Antibody Fv variants against an HTH arsR-type domain-containing protein

The target was an HTH arsR-type domain-containing protein from the Terrabacteria group.

Target sequence: MLNDNLFEVLAEPNRRTILDYLRVKECTVGEMVDLMQLSQPGVSKHLRILREAGLVSLRKEAQRHVYSLNAKPLEEIHDWLMPYRQFWTNKLDHLERLLDEDETP

Starting Fv, numbered sequentially along each chain: VH: QVQLVQSGAEVKKPGASVKVSCKASGYNFKYYAMNWMRQAPGQGLEWMGWIFALYNVTKYADKFQGRVTFTLDTSISTAYMELSRLRSDDTAVYYCARGASNYDPGDYWGQGTLVTVSS VL: DVVMTQSPLSLPVTLGQPASISCRSSQSLSSSNGATELHWYLQKPGQSPQLLIYKISNRASGVPDRFSGSGSGTDFTLKISRVEAEDVGVYYCMQDSFTGSTFGQGTKLEIK

All structures and binding outcomes described here were computed, not measured.

1. The first candidate carried light-chain S30L/T99V. S30, in CDR-L1, lay at the fringe of target E61, A62 and R64, and T99, in CDR-L3, grazed target E31. Predicted binding was reduced, and the starting Fv remained the parent sequence. No reliable complex was obtained, so the effects of replacing the two hydroxyl side chains with hydrophobic ones could not be traced.

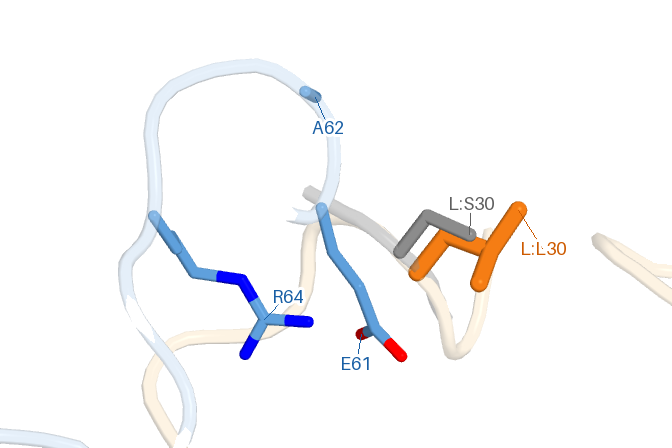
Light-chain S30L is shown with the old side chain in gray, the new one in orange and target E61, A62 and R64 in blue. Each close-up shows one of several predicted models, with close polar atoms joined by dashes; the text counts only contacts that most of the models share.

2. In light-chain L29I/S97G, the original L29 hydrogen-bonded through its backbone to target R64, while S97 made marginal contact with target K25 and E31. The pair greatly reduced predicted binding and was dropped. Its placement on the target was uncertain. Either a β-branched residue in CDR-L1 or a flexible glycine in CDR-L3 may have altered a loop's shape.

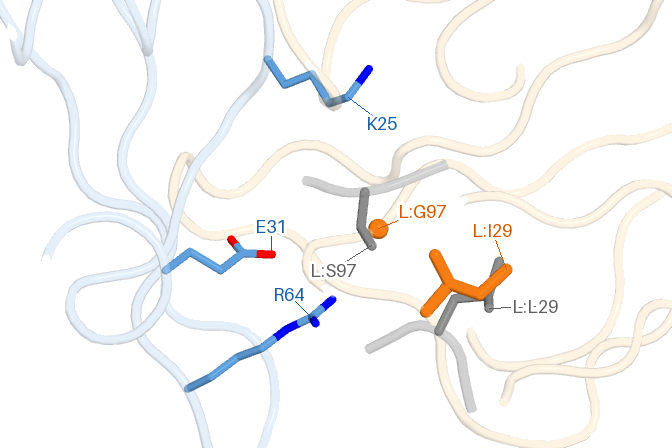
Light-chain L29I/S97G is overlaid on the parent pose beside target K25, E31 and R64.

3. Heavy-chain F52M replaced a CDR-H2 ring that rested against D20, Y21 and V24 on a target helix. Predicted binding was reduced, so F52 was kept. The candidate could not be positioned with confidence, but flexible methionine plausibly covered this surface less well than a flat, rigid ring.

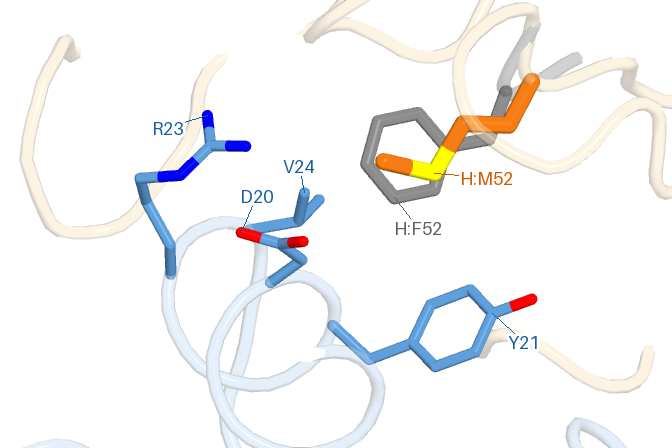
Heavy-chain F52M is shown with target D20, Y21, R23 and V24.

4. Heavy-chain A33I enlarged a CDR-H1 residue that only just reached target V24. Predicted binding improved, and this candidate became the parent sequence. I33 packed against V24, suggesting that the larger aliphatic side chain filled space that alanine had left beside the hydrophobic valine.

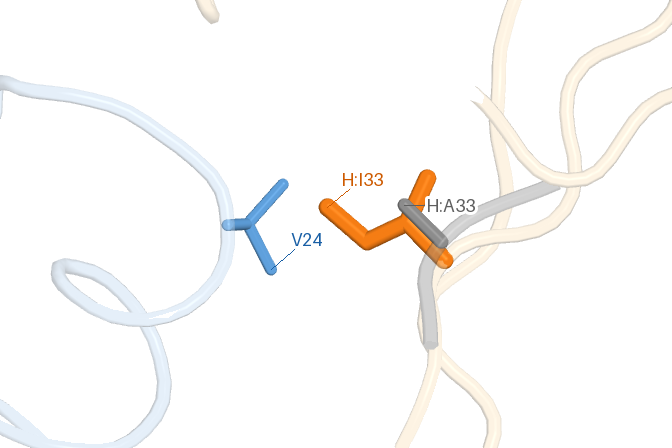
Heavy-chain A33I is shown beside target V24.

5. Light-chain S30L was next tested alone. In the new parent sequence, the S30 backbone hydrogen-bonded to target R64. Predicted binding was sharply reduced, and serine stayed. L30 lay against target E26, but the bonds to R64 from this position and light-chain L29 disappeared, as did the packing of light-chain A35 on target E26 and C27. Accommodating leucine probably displaced CDR-L1.

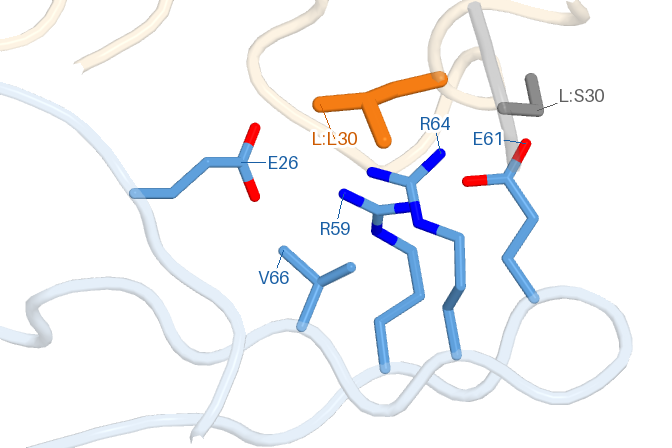
Light-chain S30L is shown with target E26, R59, E61, R64 and V66, with the parent overlaid on the new pose.

6. Light-chain S30R put a long, positive side chain at the same position, whose backbone bonded to target R64. It reduced predicted binding and was not retained. R30 contacted target E61 and V66 but brought its charge close to R64. Light-chain L29 and G34 lost their backbone bonds to R64, and light-chain A35 lost contact with target E26. Together with the leucine result, this suggested that the loop needed a small residue here.

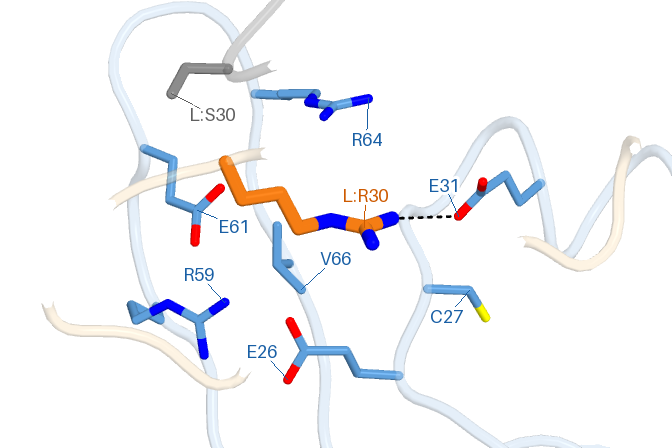
Light-chain S30R is shown among target E26, C27, E31, R59, E61, R64 and V66.

7. Heavy-chain Y103P was combined with light-chain F98L. Y103, in CDR-H3, packed against target L69 and hydrogen-bonded to its backbone, while F98, in CDR-L3, sat among target Y21, V24, K25, C27 and L35. Predicted binding was reduced, leaving the parent sequence in place. P103 made no consistent contact and L98 no longer reached V24, although new contacts arose elsewhere, including a backbone bond between heavy-chain N102 and V24. Losing either aromatic ring could have been responsible.

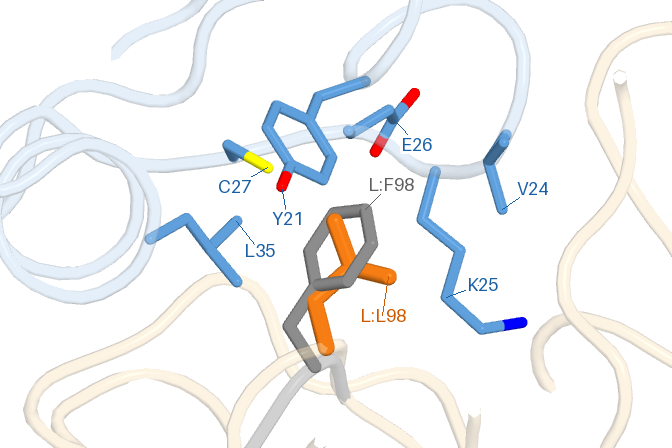
Light-chain F98L is shown with target Y21, V24, K25, E26, C27 and L35.

8. Light-chain E37Y removed a negative charge in CDR-L1 that lay near the likewise negative target E26. The result was reduced predicted binding, and E37 was kept. Y37 packed against E26 and hydrogen-bonded to it, but the Fv shifted. Despite some new contacts, light-chain L29 and G34 lost their bonds to target R64, and heavy-chain Y103 left target L69. Making room for the ring apparently cost more than relieving the repulsion gained.

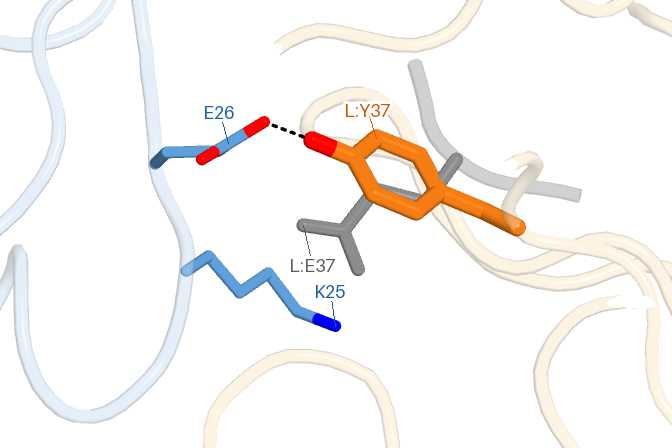
Light-chain E37Y is shown next to target K25 and E26.

9. Heavy-chain Y32W was paired with light-chain S97E. Both original residues were peripheral, Y32 skimming target R23 and S97 skimming target K25 and E31. With predicted binding reduced, neither substitution was adopted. W32 still scarcely reached R23, and E97 put a negative charge near E31. Heavy-chain L54 and light-chain G34 and A35 also lost contacts. Repulsion was a plausible cause, though it was not tested separately.

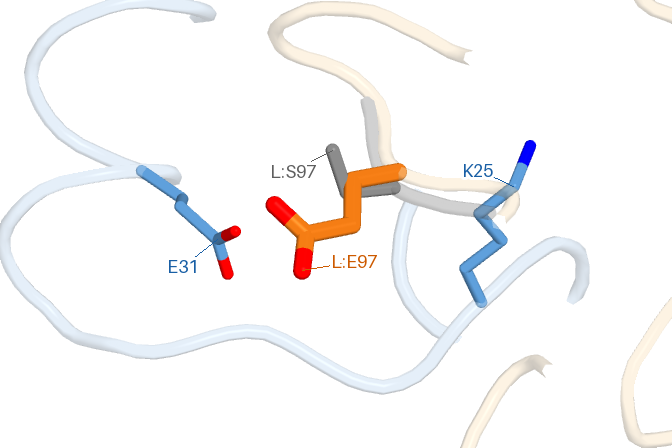
Light-chain S97E is shown with target K25 and E31.

10. Light-chain F98N exchanged the ring that contacted target Y21, V24, K25, C27 and L35 for a small amide. Predicted binding was greatly reduced, and the candidate was discarded. No dependable bound structure emerged. Asparagine was probably too short and polar for this largely hydrophobic patch.

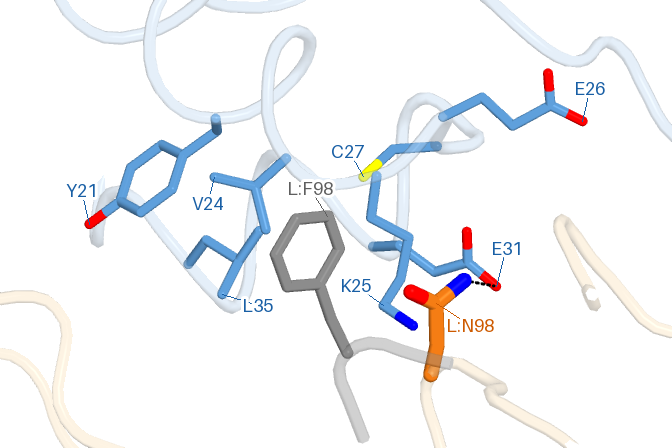
Light-chain F98N is shown with target Y21, V24, K25, E26, C27, E31 and L35.

11. Light-chain F98W exchanged the same ring, on the same patch, for an indole. This improved predicted binding and was carried forward alongside heavy-chain A33I. W98 kept the contacts of phenylalanine, extended to target E31 and hydrogen-bonded to the backbone of target E26. The gain likely reflected a broader aromatic surface together with a ring NH able to donate a hydrogen bond.

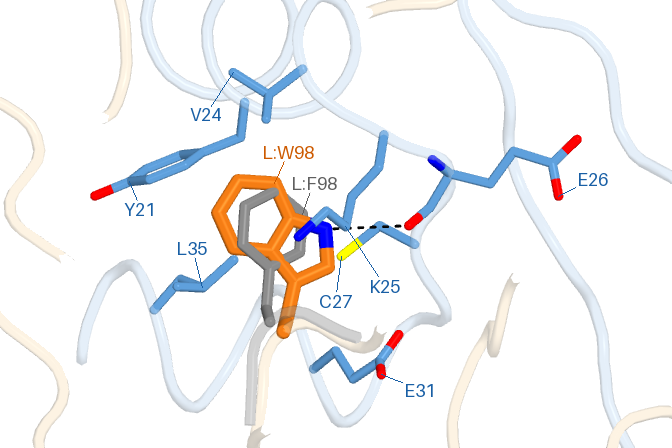
Light-chain F98W is shown with target Y21, V24, K25, E26, C27, E31 and L35.

12. Heavy-chain I33V/F52P altered two residues facing the target helix, where I33 contacted V24 and F52 now contacted Y21. A large reduction in predicted binding followed, so both were left as they were. The complex could not be modelled reliably. Valine shortened one hydrophobic side chain, while proline removed a ring and may have distorted CDR-H2, but their shares of the loss were unknown.

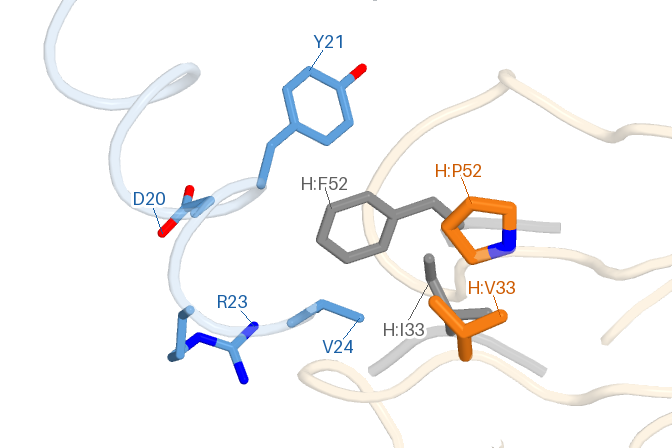
Heavy-chain I33V/F52P is shown beside target D20, Y21, R23 and V24.

13. Light-chain L29W/W98N changed the leucine whose backbone bonded to target R64 and the tryptophan covering the patch around target Y21, C27 and L35. Predicted binding was strongly reduced, and the parent sequence stood. The bound arrangement was uncertain. The outcome agreed with the earlier asparagine at position 98, although bulk at position 29 may have contributed.

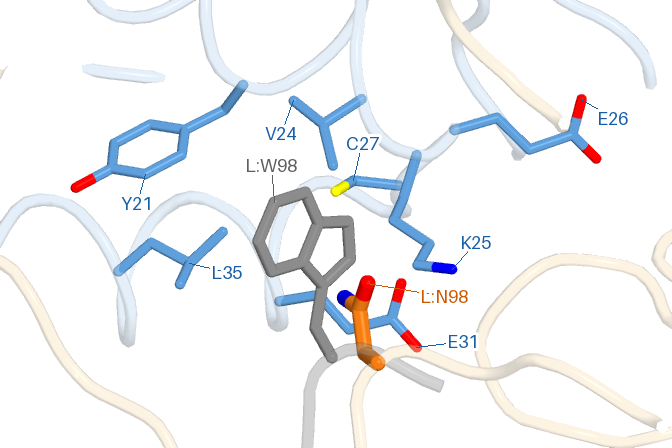
Light-chain W98N is shown among target Y21, V24, K25, E26, C27, E31 and L35.

14. Light-chain N33Q/E37R lengthened N33, which had no consistent target contact, and reversed the charge near target E26. This candidate showed reduced predicted binding and was set aside. Q33 brushed target R59. R37 formed a salt bridge with target E31 rather than E26 and approached the positive target R64. Light-chain W98 gained a bond to the target K25 backbone, but light-chain G34 and A35 lost their bonds to R64 and E31, respectively. Disturbance of CDR-L1 may have outweighed the new ion pair.

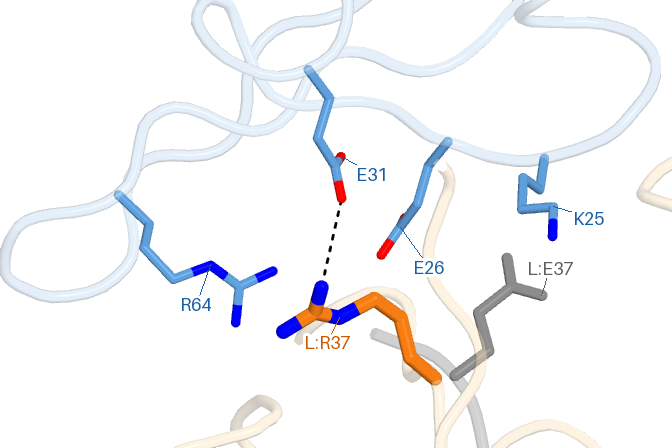
Light-chain E37R is shown with target K25, E26, E31 and R64.

15. Heavy-chain L54I was tested with light-chain S31H. L54, in CDR-H2, rested on target D20, and S31, in CDR-L1, lightly touched target R64. Predicted binding was reduced, and neither substitution was kept. I54 lost steady contact with the target. H31 hydrogen-bonded to target E61 and R64 and packed against both and V66, but light-chain L29 and G34 lost their bonds to R64, and light-chain A35 left target C27. The losses on either chain could have offset the histidine's contacts.

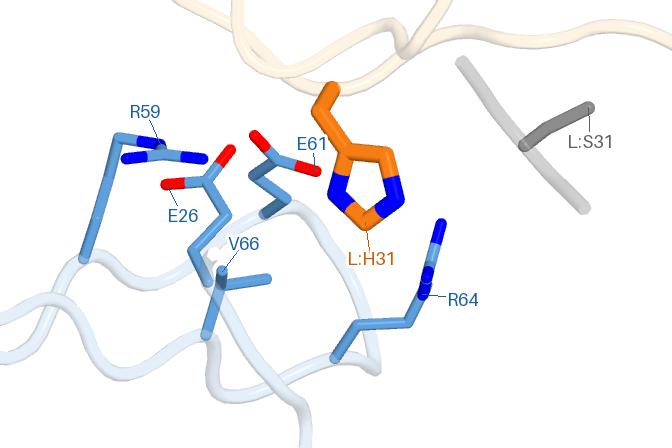
Light-chain S31H is shown with target E26, R59, E61, R64 and V66, with the parent superimposed on the new pose.

16. Heavy-chain Y103P was combined with light-chain G34R. In this parent sequence Y103 had no persistent target contact, and the backbone of G34, in CDR-L1, bonded to target R64. Predicted binding improved, and both substitutions were adopted. R34 preserved that bond and packed against target E31, light-chain N33 gained a backbone bond to target T28, and P103 made no steady contact. Arginine plausibly suited the acidic surface, but an effect of proline on the shape of CDR-H3 could not be excluded.

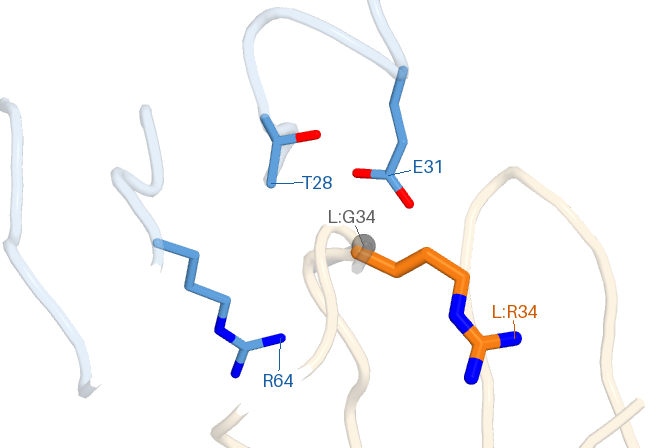
Light-chain G34R is shown beside target T28, E31 and R64.

Candidate 16 ranked best overall, carrying heavy-chain A33I/Y103P and light-chain G34R/F98W. Its predicted binding was greatly improved over the starting Fv, and its interface was modelled with moderate confidence.

Final sequence: VH: QVQLVQSGAEVKKPGASVKVSCKASGYNFKYYIMNWMRQAPGQGLEWMGWIFALYNVTKYADKFQGRVTFTLDTSISTAYMELSRLRSDDTAVYYCARGASNPDPGDYWGQGTLVTVSS VL: DVVMTQSPLSLPVTLGQPASISCRSSQSLSSSNRATELHWYLQKPGQSPQLLIYKISNRASGVPDRFSGSGSGTDFTLKISRVEAEDVGVYYCMQDSWTGSTFGQGTKLEIK

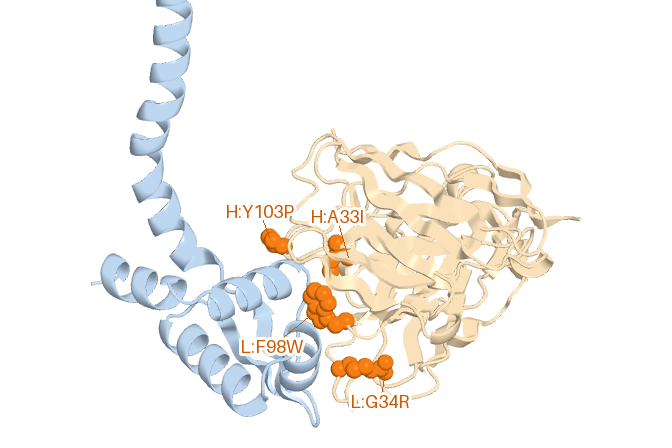
The whole final complex is shown with the target in pale blue, the Fv in pale orange and the side chains that differ from the start as orange spheres.

The predictions favored a large aromatic residue at light-chain 98, against target Y21, V24, K25, C27 and L35. Tryptophan outranked phenylalanine, and both asparagine candidates fared far worse. Along the target helix, they favored isoleucine over alanine at heavy-chain 33 and phenylalanine over methionine at heavy-chain 52. Heavy-chain W50 on target L35, and heavy-chain L54 and Y55 on target D20, extended this packing.

On the polar side, the favored design retained salt bridges from light-chain K55 to target E26 and from light-chain D96 to target K25. CDR-L1 used its backbone to hold target T28, E31 and R64, and it accepted arginine at light-chain 34, tested only alongside heavy-chain Y103P. The predictions disfavored bulk at light-chain 30 and, less certainly, new like charges near target E31 or R64. Candidates that gained side-chain contacts while giving up CDR-L1 backbone bonds to R64 consistently showed reduced predicted binding, even when they removed the apparent charge conflict at light-chain E37.